A binder for this site on acyl carrier protein from Selenomonadaceae faces a mixed chemical problem. Nonpolar side chains, which favor burial, lie among acidic and polar groups that are costly to strip of water unless they find new partners. All structures here are models, and the binding outcomes are predicted from them rather than measured.

Target sequence: MNDVRNAILQMLSDLHDDIPGDVSMNLLDGGYIDSFDIANLVPEIEACFHIEIPPEAVIPENFLSVDSMAMMVQKLQKEK

Starting minibinder, 75 residues: PPDAPLEKKEWTKLVAEIKKIVTESGDMKAVRKLYKRYGKNVENILSIIVTFPKDSVPPDTIEGIKEVLADYRAQ

Structure prediction before any mutation:
């Protein structure tokens, strides 16, 4: 889990230099990331973790925070 | 085929092009032209834009995007 969270946090930090290090922080409602950031994160996450993110999983619930994204990744890894 | 998944570099360029259109001109003819060329790739990007909260895309443009999505999904 920490490796997944750290990788996601690094991807976000590469997009923006003001990303909070708190993995539970709500990044969407806090305004730290937007829909265009999400669009670019999807293929990064897919490549990094060797998964496919189905369109139905690209919802705000799965992208609220680093923790939310990490939980989505773990679920998709188990379903492979 | 236009629906083939784009490589990451091409995907990133497409996202940037769509962002410029929807945040600046709001020109839905330009969006529809990209949809014709890139198919499902544009559909996925537009779906993300209307699904997630945003503060930089004008409300009228959001409605235009929804109309584009509805038109192509009905085919």
């Amino acid at each position: 889990m920490n490796d997944v969270r750290n990788a996601i946090l690094q991807m976000l930090s590469d997009l923006h230099d003001d990303i909070p290090g708190d993995v539970s922080m709500n990044l969407l409602d806090g305004g730290y990331i937007d829909s265009f950031d999400i669009a670019n994160l999807v293929p990064e996450i897919e490549a990094c973790f060797h998964i496919e993110i189905p369109p139905e999983a690209v919802i705000p619930e799965n992208f609220l925070s680093v923790d939310s994204m990490a939980m989505m990744v773990q679920k998709l890894q188990k379903e492979k | 085929p236009p629906d083939a998944p784009l490589e990451k570099k091409e995907w990133t360029k497409l996202v940037a092009e769509i962002k410029k259109i929807v945040t600046e001109s709001g020109d839905m003819k330009a969006v529809r032209k990209l949809y014709k060329r890139y198919g499902k790739n544009v559909e996925n990007i537009l779906s993300i834009i209307v699904t997630f909260p945003k503060d930089s895309v004008p409300p009228d443009t959001i409605e235009g995007i929804k109309e584009v999505l509805a038109d192509y999904r009905a085919q």

At the start, binder Val15, Lys19, Val22, Thr23, Ile49 and Val57 gather around target Phe36. Binder Ile48 rests on target Ser35, Ile38, Ala39 and Val58, while binder Phe52 lies against target Leu28, Ser35, Ile38, Val58, Ile59, Pro60 and Phe63. Each step is made from, and compared with, the best design so far.

## Step 1: Positions 19, 48, 52 and 54

What do K19E, I48V, F52N and K54Y do together? Predicted binding is greatly reduced. The binder cannot be placed reliably, so its new contacts are unknown. Losing nonpolar bulk at positions 48 and 52 while adding negative charge near an acidic target may be responsible.

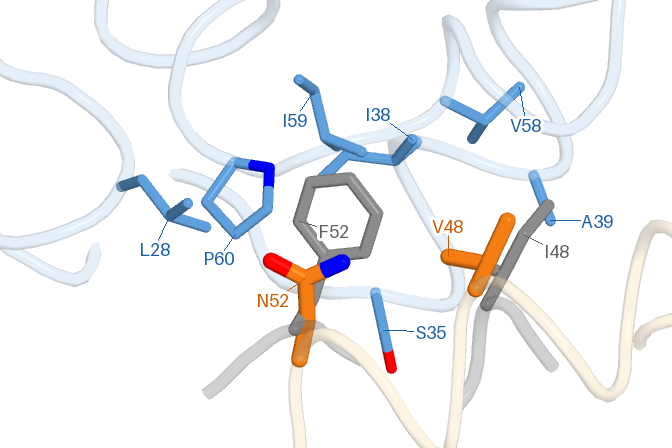
F52N and I48V near target Ile38 and Val58, with old side chains gray, new ones orange and target residues blue. In every panel, a dashed line is a polar contact in that particular model; some don't hold up in repeat predictions, and the text doesn't count them.

## Step 2: Positions 12 and 54

How does the design respond to T12V and K54P? Predicted binding is essentially unchanged, and neither change is kept. Binder Val12 only grazes target Asn40, as threonine does. In the binder's loop, Pro54 reaches target Phe36 where lysine has no stable partner, and the Phe52 backbone gains a hydrogen bond to target Ser35, without evident benefit.

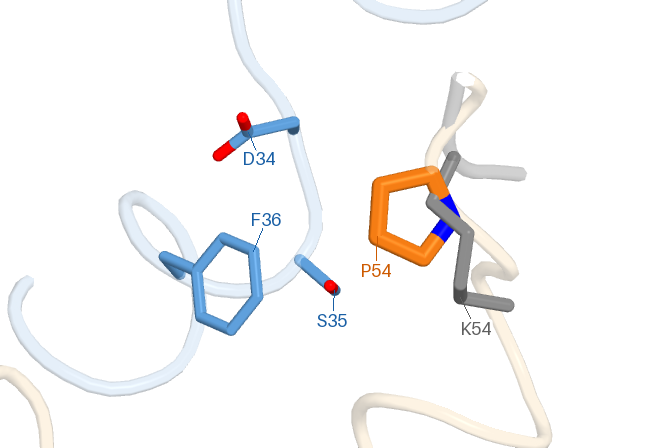
K54P beside target Asp34, Ser35 and Phe36.

## Step 3: Positions 48 and 52

What follows from I48V with F52S? The pair sharply reduces predicted binding. Binder Val48 keeps isoleucine's partners, but Ser52 touches only target Ser35. The likely cost is leaving bare the nonpolar patch that the phenyl ring covers.

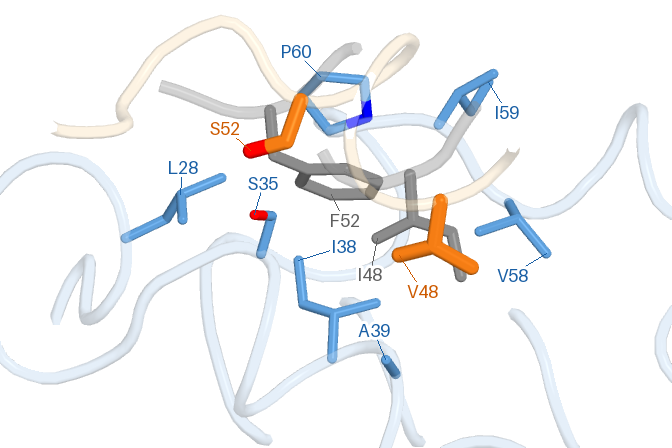
F52S and I48V with target Leu28, Ser35, Ile38 and Val58.

## Step 4: Positions 7, 11, 44 and 54

What happens with E7T, W11R, N44R and K54N? Predicted binding is improved, and all four changes carry forward.

On binder helix 1, Arg11 stays against target Pro43 and trades tryptophan's hydrogen bond to the target Ala39 backbone for a salt bridge with Glu44. Two previously unengaged binder positions join in: Arg44 on helix 3 pairs with target Glu46 and hydrogen-bonds to the target Ile53 backbone, while Asn54 hydrogen-bonds to target Ser35. Binder Ile45 also meets target Ala39; position 7 remains without a partner. Matching arginines to acidic groups plausibly helps, though no change is tested alone.

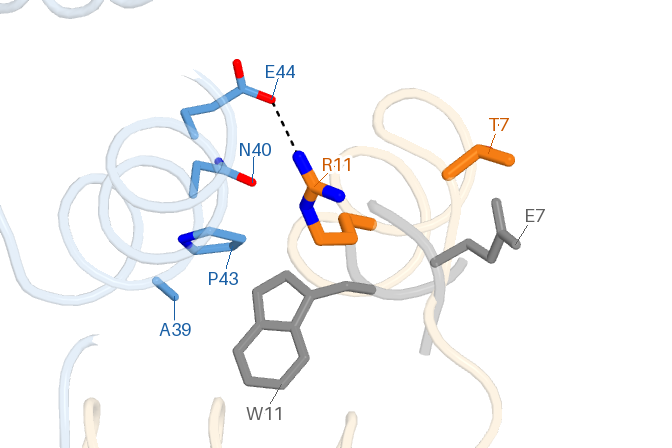
W11R and E7T, shown with target Pro43 and Glu44.

## Step 5: Positions 22 and 52

Where do V22K and F52I lead? They lead to greatly reduced predicted binding. Binder positions 22 and 23 both lose target Phe36, and Ile52 keeps most of the ring's partners but misses target Phe63. Poorer coverage of either aromatic residue could explain the drop.

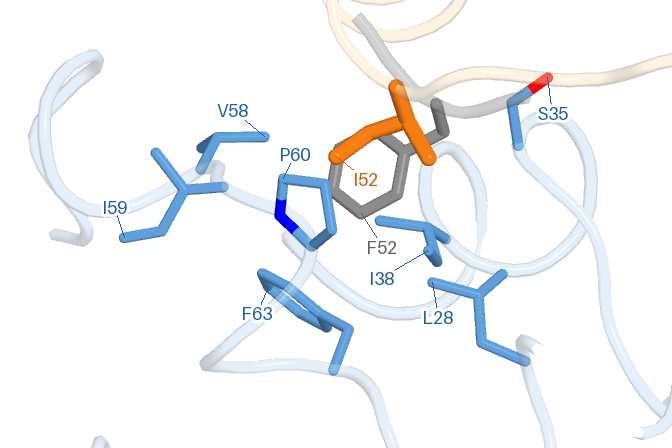
F52I among target Leu28, Ile38, Pro60 and Phe63.

## Step 6: Positions 11, 15, 44 and 48

How do R11K, V15I, R44N and I48V fare? Predicted binding is reduced. The salt bridges to target Glu44 and Glu46 disappear, even though binder Lys11 remains positive. Binder Ile15 also loses target Phe36, and Val48 loses target Val58, so both charge pairing and packing may contribute.

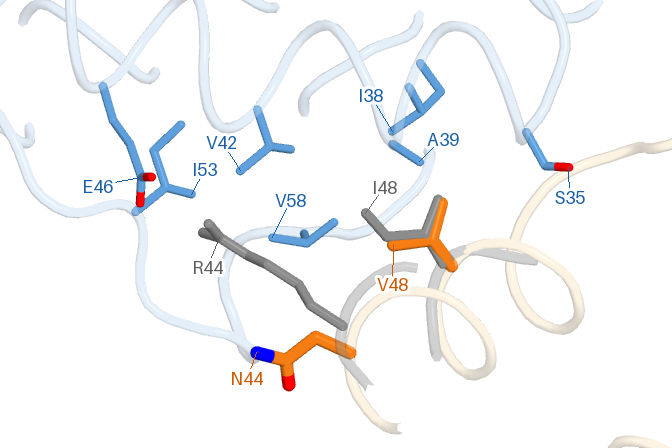
I48V and R44N near target Glu46, Ile53 and Val58.

## Step 7: Positions 15, 19, 45 and 48

What comes of V15I, K19L, I45Q and I48L? Together they strongly reduce predicted binding. Binder positions 15 and 19 keep their partners, but Gln45 only brushes target Ala39 and Leu48 loses target Ser35. Binder Val22 and Thr23 also leave target Phe36, suggesting that the helices sit less snugly.

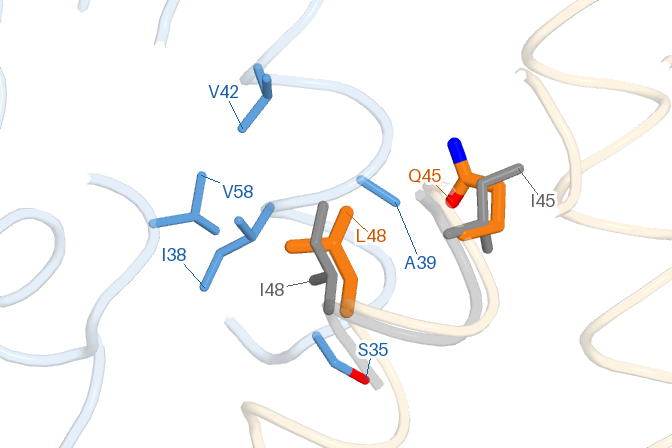
I48L and I45Q with target Ser35, Ile38 and Ala39.

## Step 8: Positions 52 and 54

What if the loop takes F52P and N54R? Predicted binding is reduced. Binder Pro52 gives up the ring's broad contact and just skims target Pro60. Binder Arg54 leaves target Ser35 for a salt bridge with Asp29, and binder Lys8 and Lys19 pair with target Asp14 and Asp34. These ion pairs apparently cannot make up for what is lost.

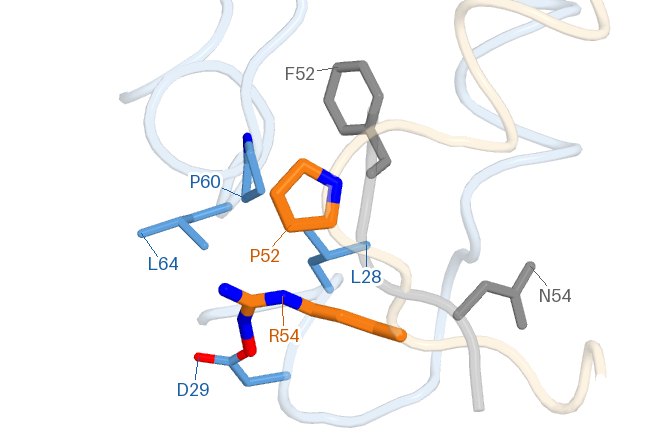
F52P and N54R near target Asp29 and Pro60, with the old binder overlaid on the new pose.

## Step 9: Positions 19 and 48

What is the effect of K19W and I48M? Predicted binding is greatly reduced. Binder Trp19 touches target Phe36 as lysine does, but binder Val22 and Thr23 no longer reach it. Binder Met48 exchanges target Ser35 for Val42. The bulky indole or the longer methionine may displace neighboring contacts.

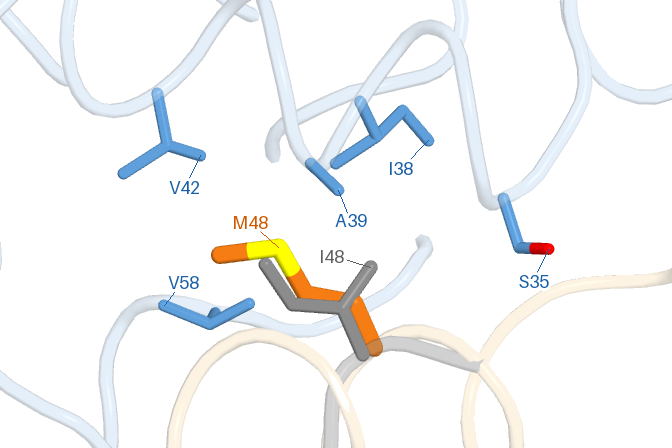
I48M beside target Ser35, Val42 and Val58.

## Step 10: Positions 15 and 54

How do V15K and N54L affect the design? They reduce predicted binding by a wide margin. Binder Lys15 loses target Phe36, and Leu54 swaps the hydrogen bond to target Ser35 for contact with Asp34 and Phe36. Binder Phe52 also loses target Phe63. A long, charged side chain probably fits valine's space poorly.

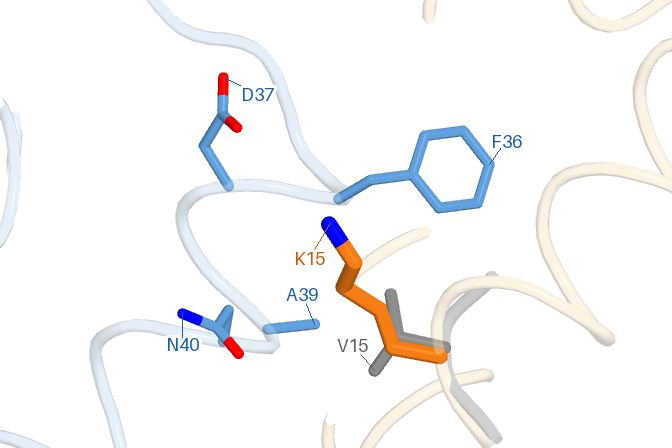
V15K with target Phe36, Ala39 and Asn40.

## Step 11: Positions 35 and 59

What do Y35I and P59K bring? Predicted binding is improved, and both join the best design so far. Neither binder position, on helices 2 and 4 respectively, holds a target contact before or after, so contacts do not explain the gain. An effect on the binder's own fold or overall charge is possible.

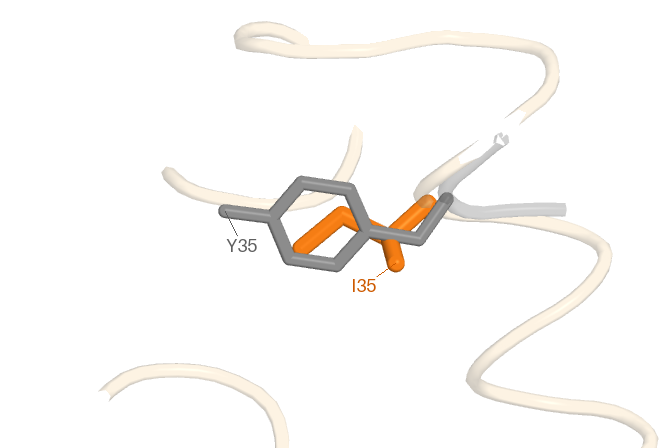
Y35I in the binder, with no target residue near enough to draw.

## Step 12: Positions 15 and 52

What happens with two tyrosines, V15Y and F52Y? Predicted binding is sharply reduced. Binder Tyr15 hydrogen-bonds to the target Ala39 backbone but loses Phe36. Binder Tyr52 keeps phenylalanine's partners and adds a bond to the target Ile59 backbone. Meanwhile, binder Arg44 loses target Ile53 and binder Ile45 loses target Ala39, hinting that the added bulk disturbs the fit.

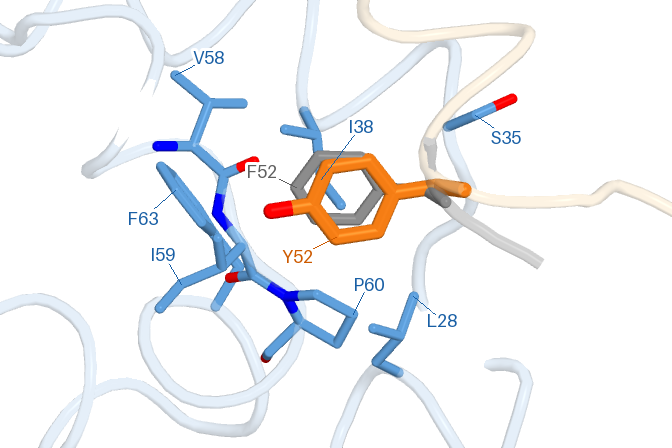
F52Y among target Leu28, Ile59, Pro60 and Phe63.

## Step 13: Positions 8 and 48

How does K8F with I48Y turn out? The result is strongly reduced predicted binding. Binder Phe8 still touches target Glu44 but offers no complementary charge. Binder Tyr48 loses target Ser35 and Ile38 while gaining Val42, as though the ring is too large for isoleucine's seat.

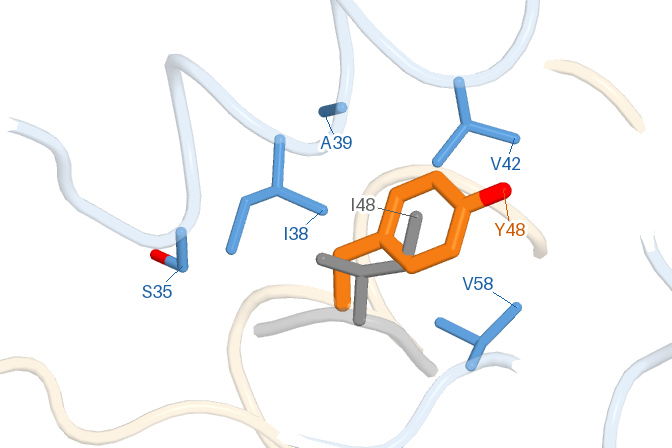
I48Y with target Ser35, Ile38 and Val42.

## Step 14: Positions 15 and 54 again

What if V15Y is paired with N54V? Predicted binding is greatly reduced. Binder Tyr15 again trades target Phe36 for a bond to the Ala39 backbone, while binder Val54 touches target Asp34 in place of Ser35. Two poor results cast suspicion on Tyr15, although neither isolates it.

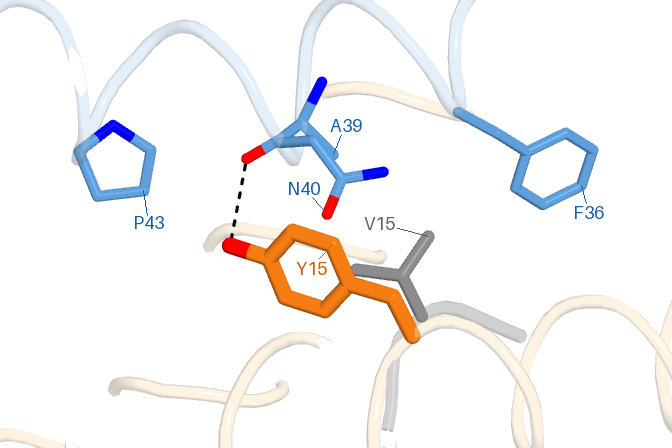
V15Y near target Phe36, Ala39 and Asn40.

## Step 15: Positions 49 and 52

What results from I49V and F52Q? These changes reduce predicted binding. Binder Val49 stays on target Phe36. Binder Gln52 hydrogen-bonds to the target Val58 backbone but loses target Leu28, Ile59 and Phe63. Despite new salt bridges from binder Lys8 and Lys19, an amide seems a poor substitute for the ring on this nonpolar patch.

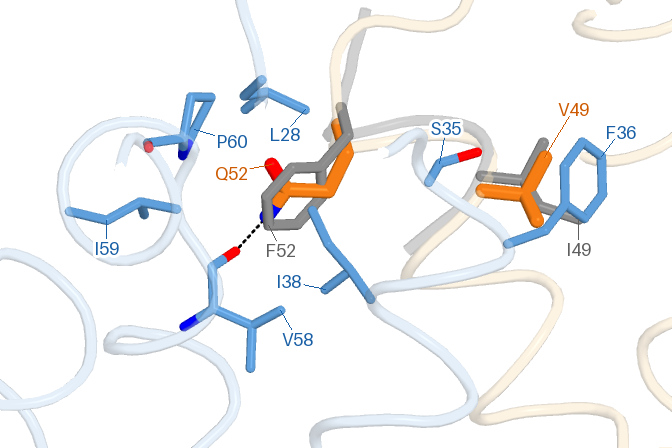
F52Q and I49V with target Leu28, Phe36 and Val58.

## Step 16: Positions 22 and 44

How does the design take V22P and R44Q? Predicted binding is severely reduced. Binder Pro22 loses target Phe36, Gln44 loses target Glu46 and Ile53, and the salt bridge from binder Arg11 to target Glu44 breaks. Proline, which lacks a backbone NH, may also distort helix 1.

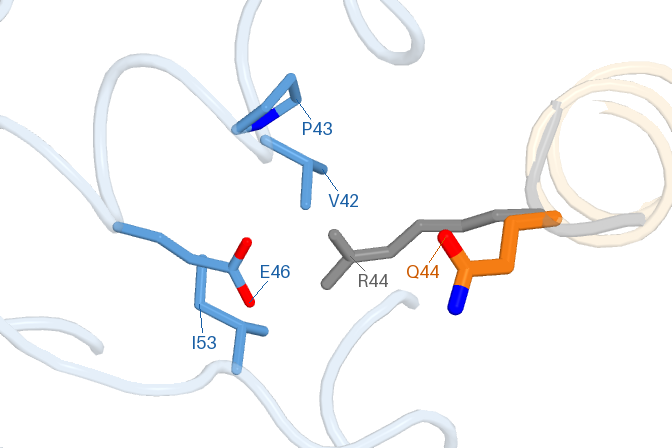
R44Q near target Glu46 and Ile53.

## Step 17: Positions 12, 15, 48 and 54

What do T12V, V15L, I48V and N54R yield? They yield reduced predicted binding. Binder positions 12 and 15 keep their partners, while Val48 loses target Val58. Binder Arg54 turns to target Leu28 and Asp29, and binder Asp55 takes over the hydrogen bond to target Ser35. With binder Ile45 also off target Ala39, looser packing along helix 3 is one possible cause.

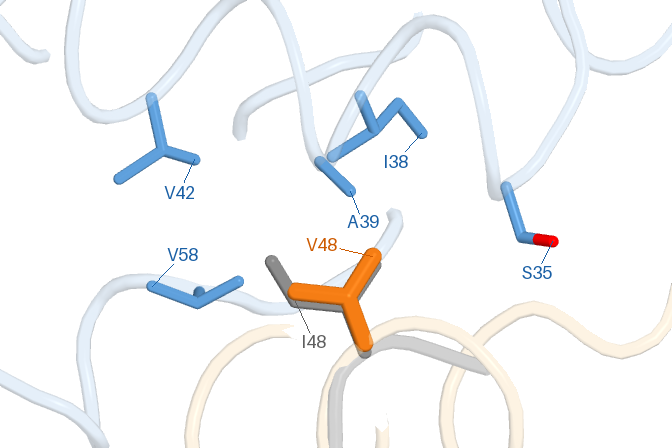
I48V beside target Ile38, Ala39 and Val58.

## Step 18: Positions 11, 35, 44 and 54

Where do R11W, I35H, R44N and N54G leave the design? Predicted binding is greatly reduced. Binder Trp11 regains its bond to the target Ala39 backbone, but both arginine salt bridges vanish, and binder Gly54 has no side chain to offer target Ser35. Binder position 35 still has no target partner. Undoing the polar contacts of step 4 is a likely cause.

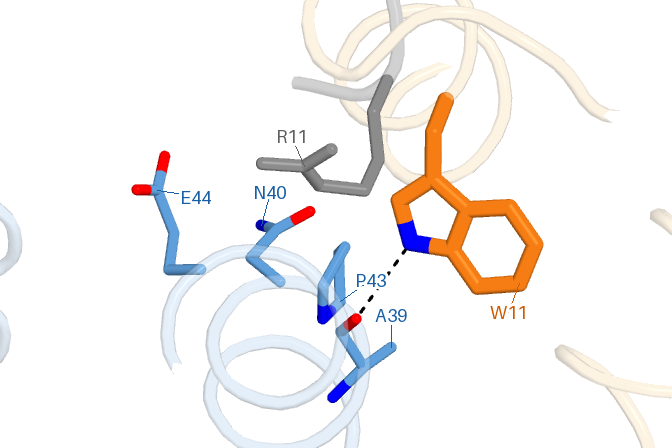
R11W with target Ala39, Pro43 and Glu44.

## Step 19: Positions 11, 12, 54 and 57

What about R11H, T12V, N54Y and V57I? Predicted binding stays about the same, so the changes are not kept. Binder His11 trades the salt bridge with target Glu44 for a bond to the Ala39 backbone. Binder Tyr54 leaves target Ser35 to lie on Leu28 and Pro60 and hydrogen-bond to Asp29. Binder positions 12 and 57 keep their partners. Gains and losses may balance.

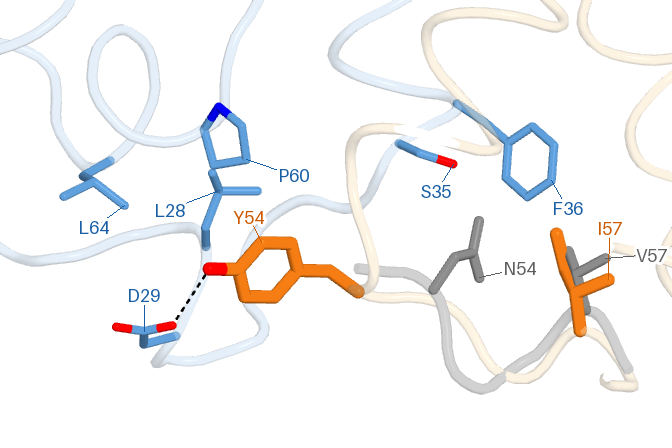
N54Y and V57I near target Leu28, Asp29, Phe36 and Pro60.

## The resulting design

The best design overall comes from step 11 and carries E7T, W11R, Y35I, N44R, K54N and P59K. Its interface is modeled with confidence, and its predicted binding is greatly improved over the start.

Final sequence: PPDAPLTKKERTKLVAEIKKIVTESGDMKAVRKLIKRYGKNVERILSIIVTFPNDSVPKDTIEGIKEVLADYRAQ

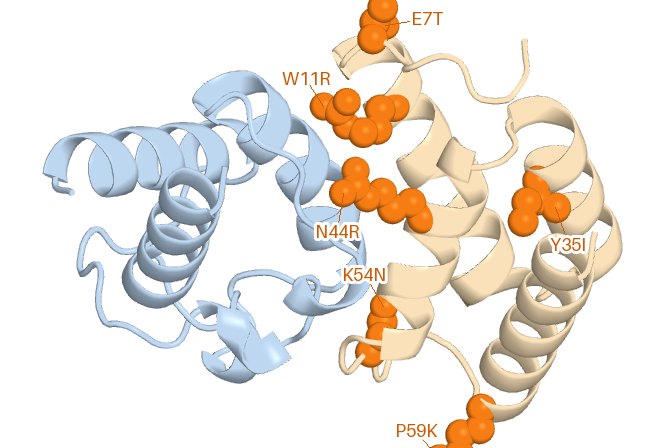
The final complex, with the target pale blue, the binder pale orange and side chains that differ from the start as orange spheres.

## What this target wants

Because every step combines changes, preferences at single positions are inferences. The predictions favor a closely fitted nonpolar center: binder Phe52 on the patch around target Leu28, Ile38 and Phe63, with binder Ile48 beside it. They also favor compact side chains such as binder Val15 and Val22 around target Phe36, supported by binder Lys19, Thr23, Ile49 and Val57.

At the rim, they favor polar partners, especially binder Arg44 facing target Glu46. Binder Arg11 suits target Glu44 and binder Asn54 suits target Ser35, though a design with histidine and tyrosine there fares similarly.

The predictions argue against replacing binder Phe52 or Ile48, adding bulk or charge at position 15, or putting lysine or proline at position 22. Extra hydrogen bonds and salt bridges appear worthwhile only when the central packing stays intact.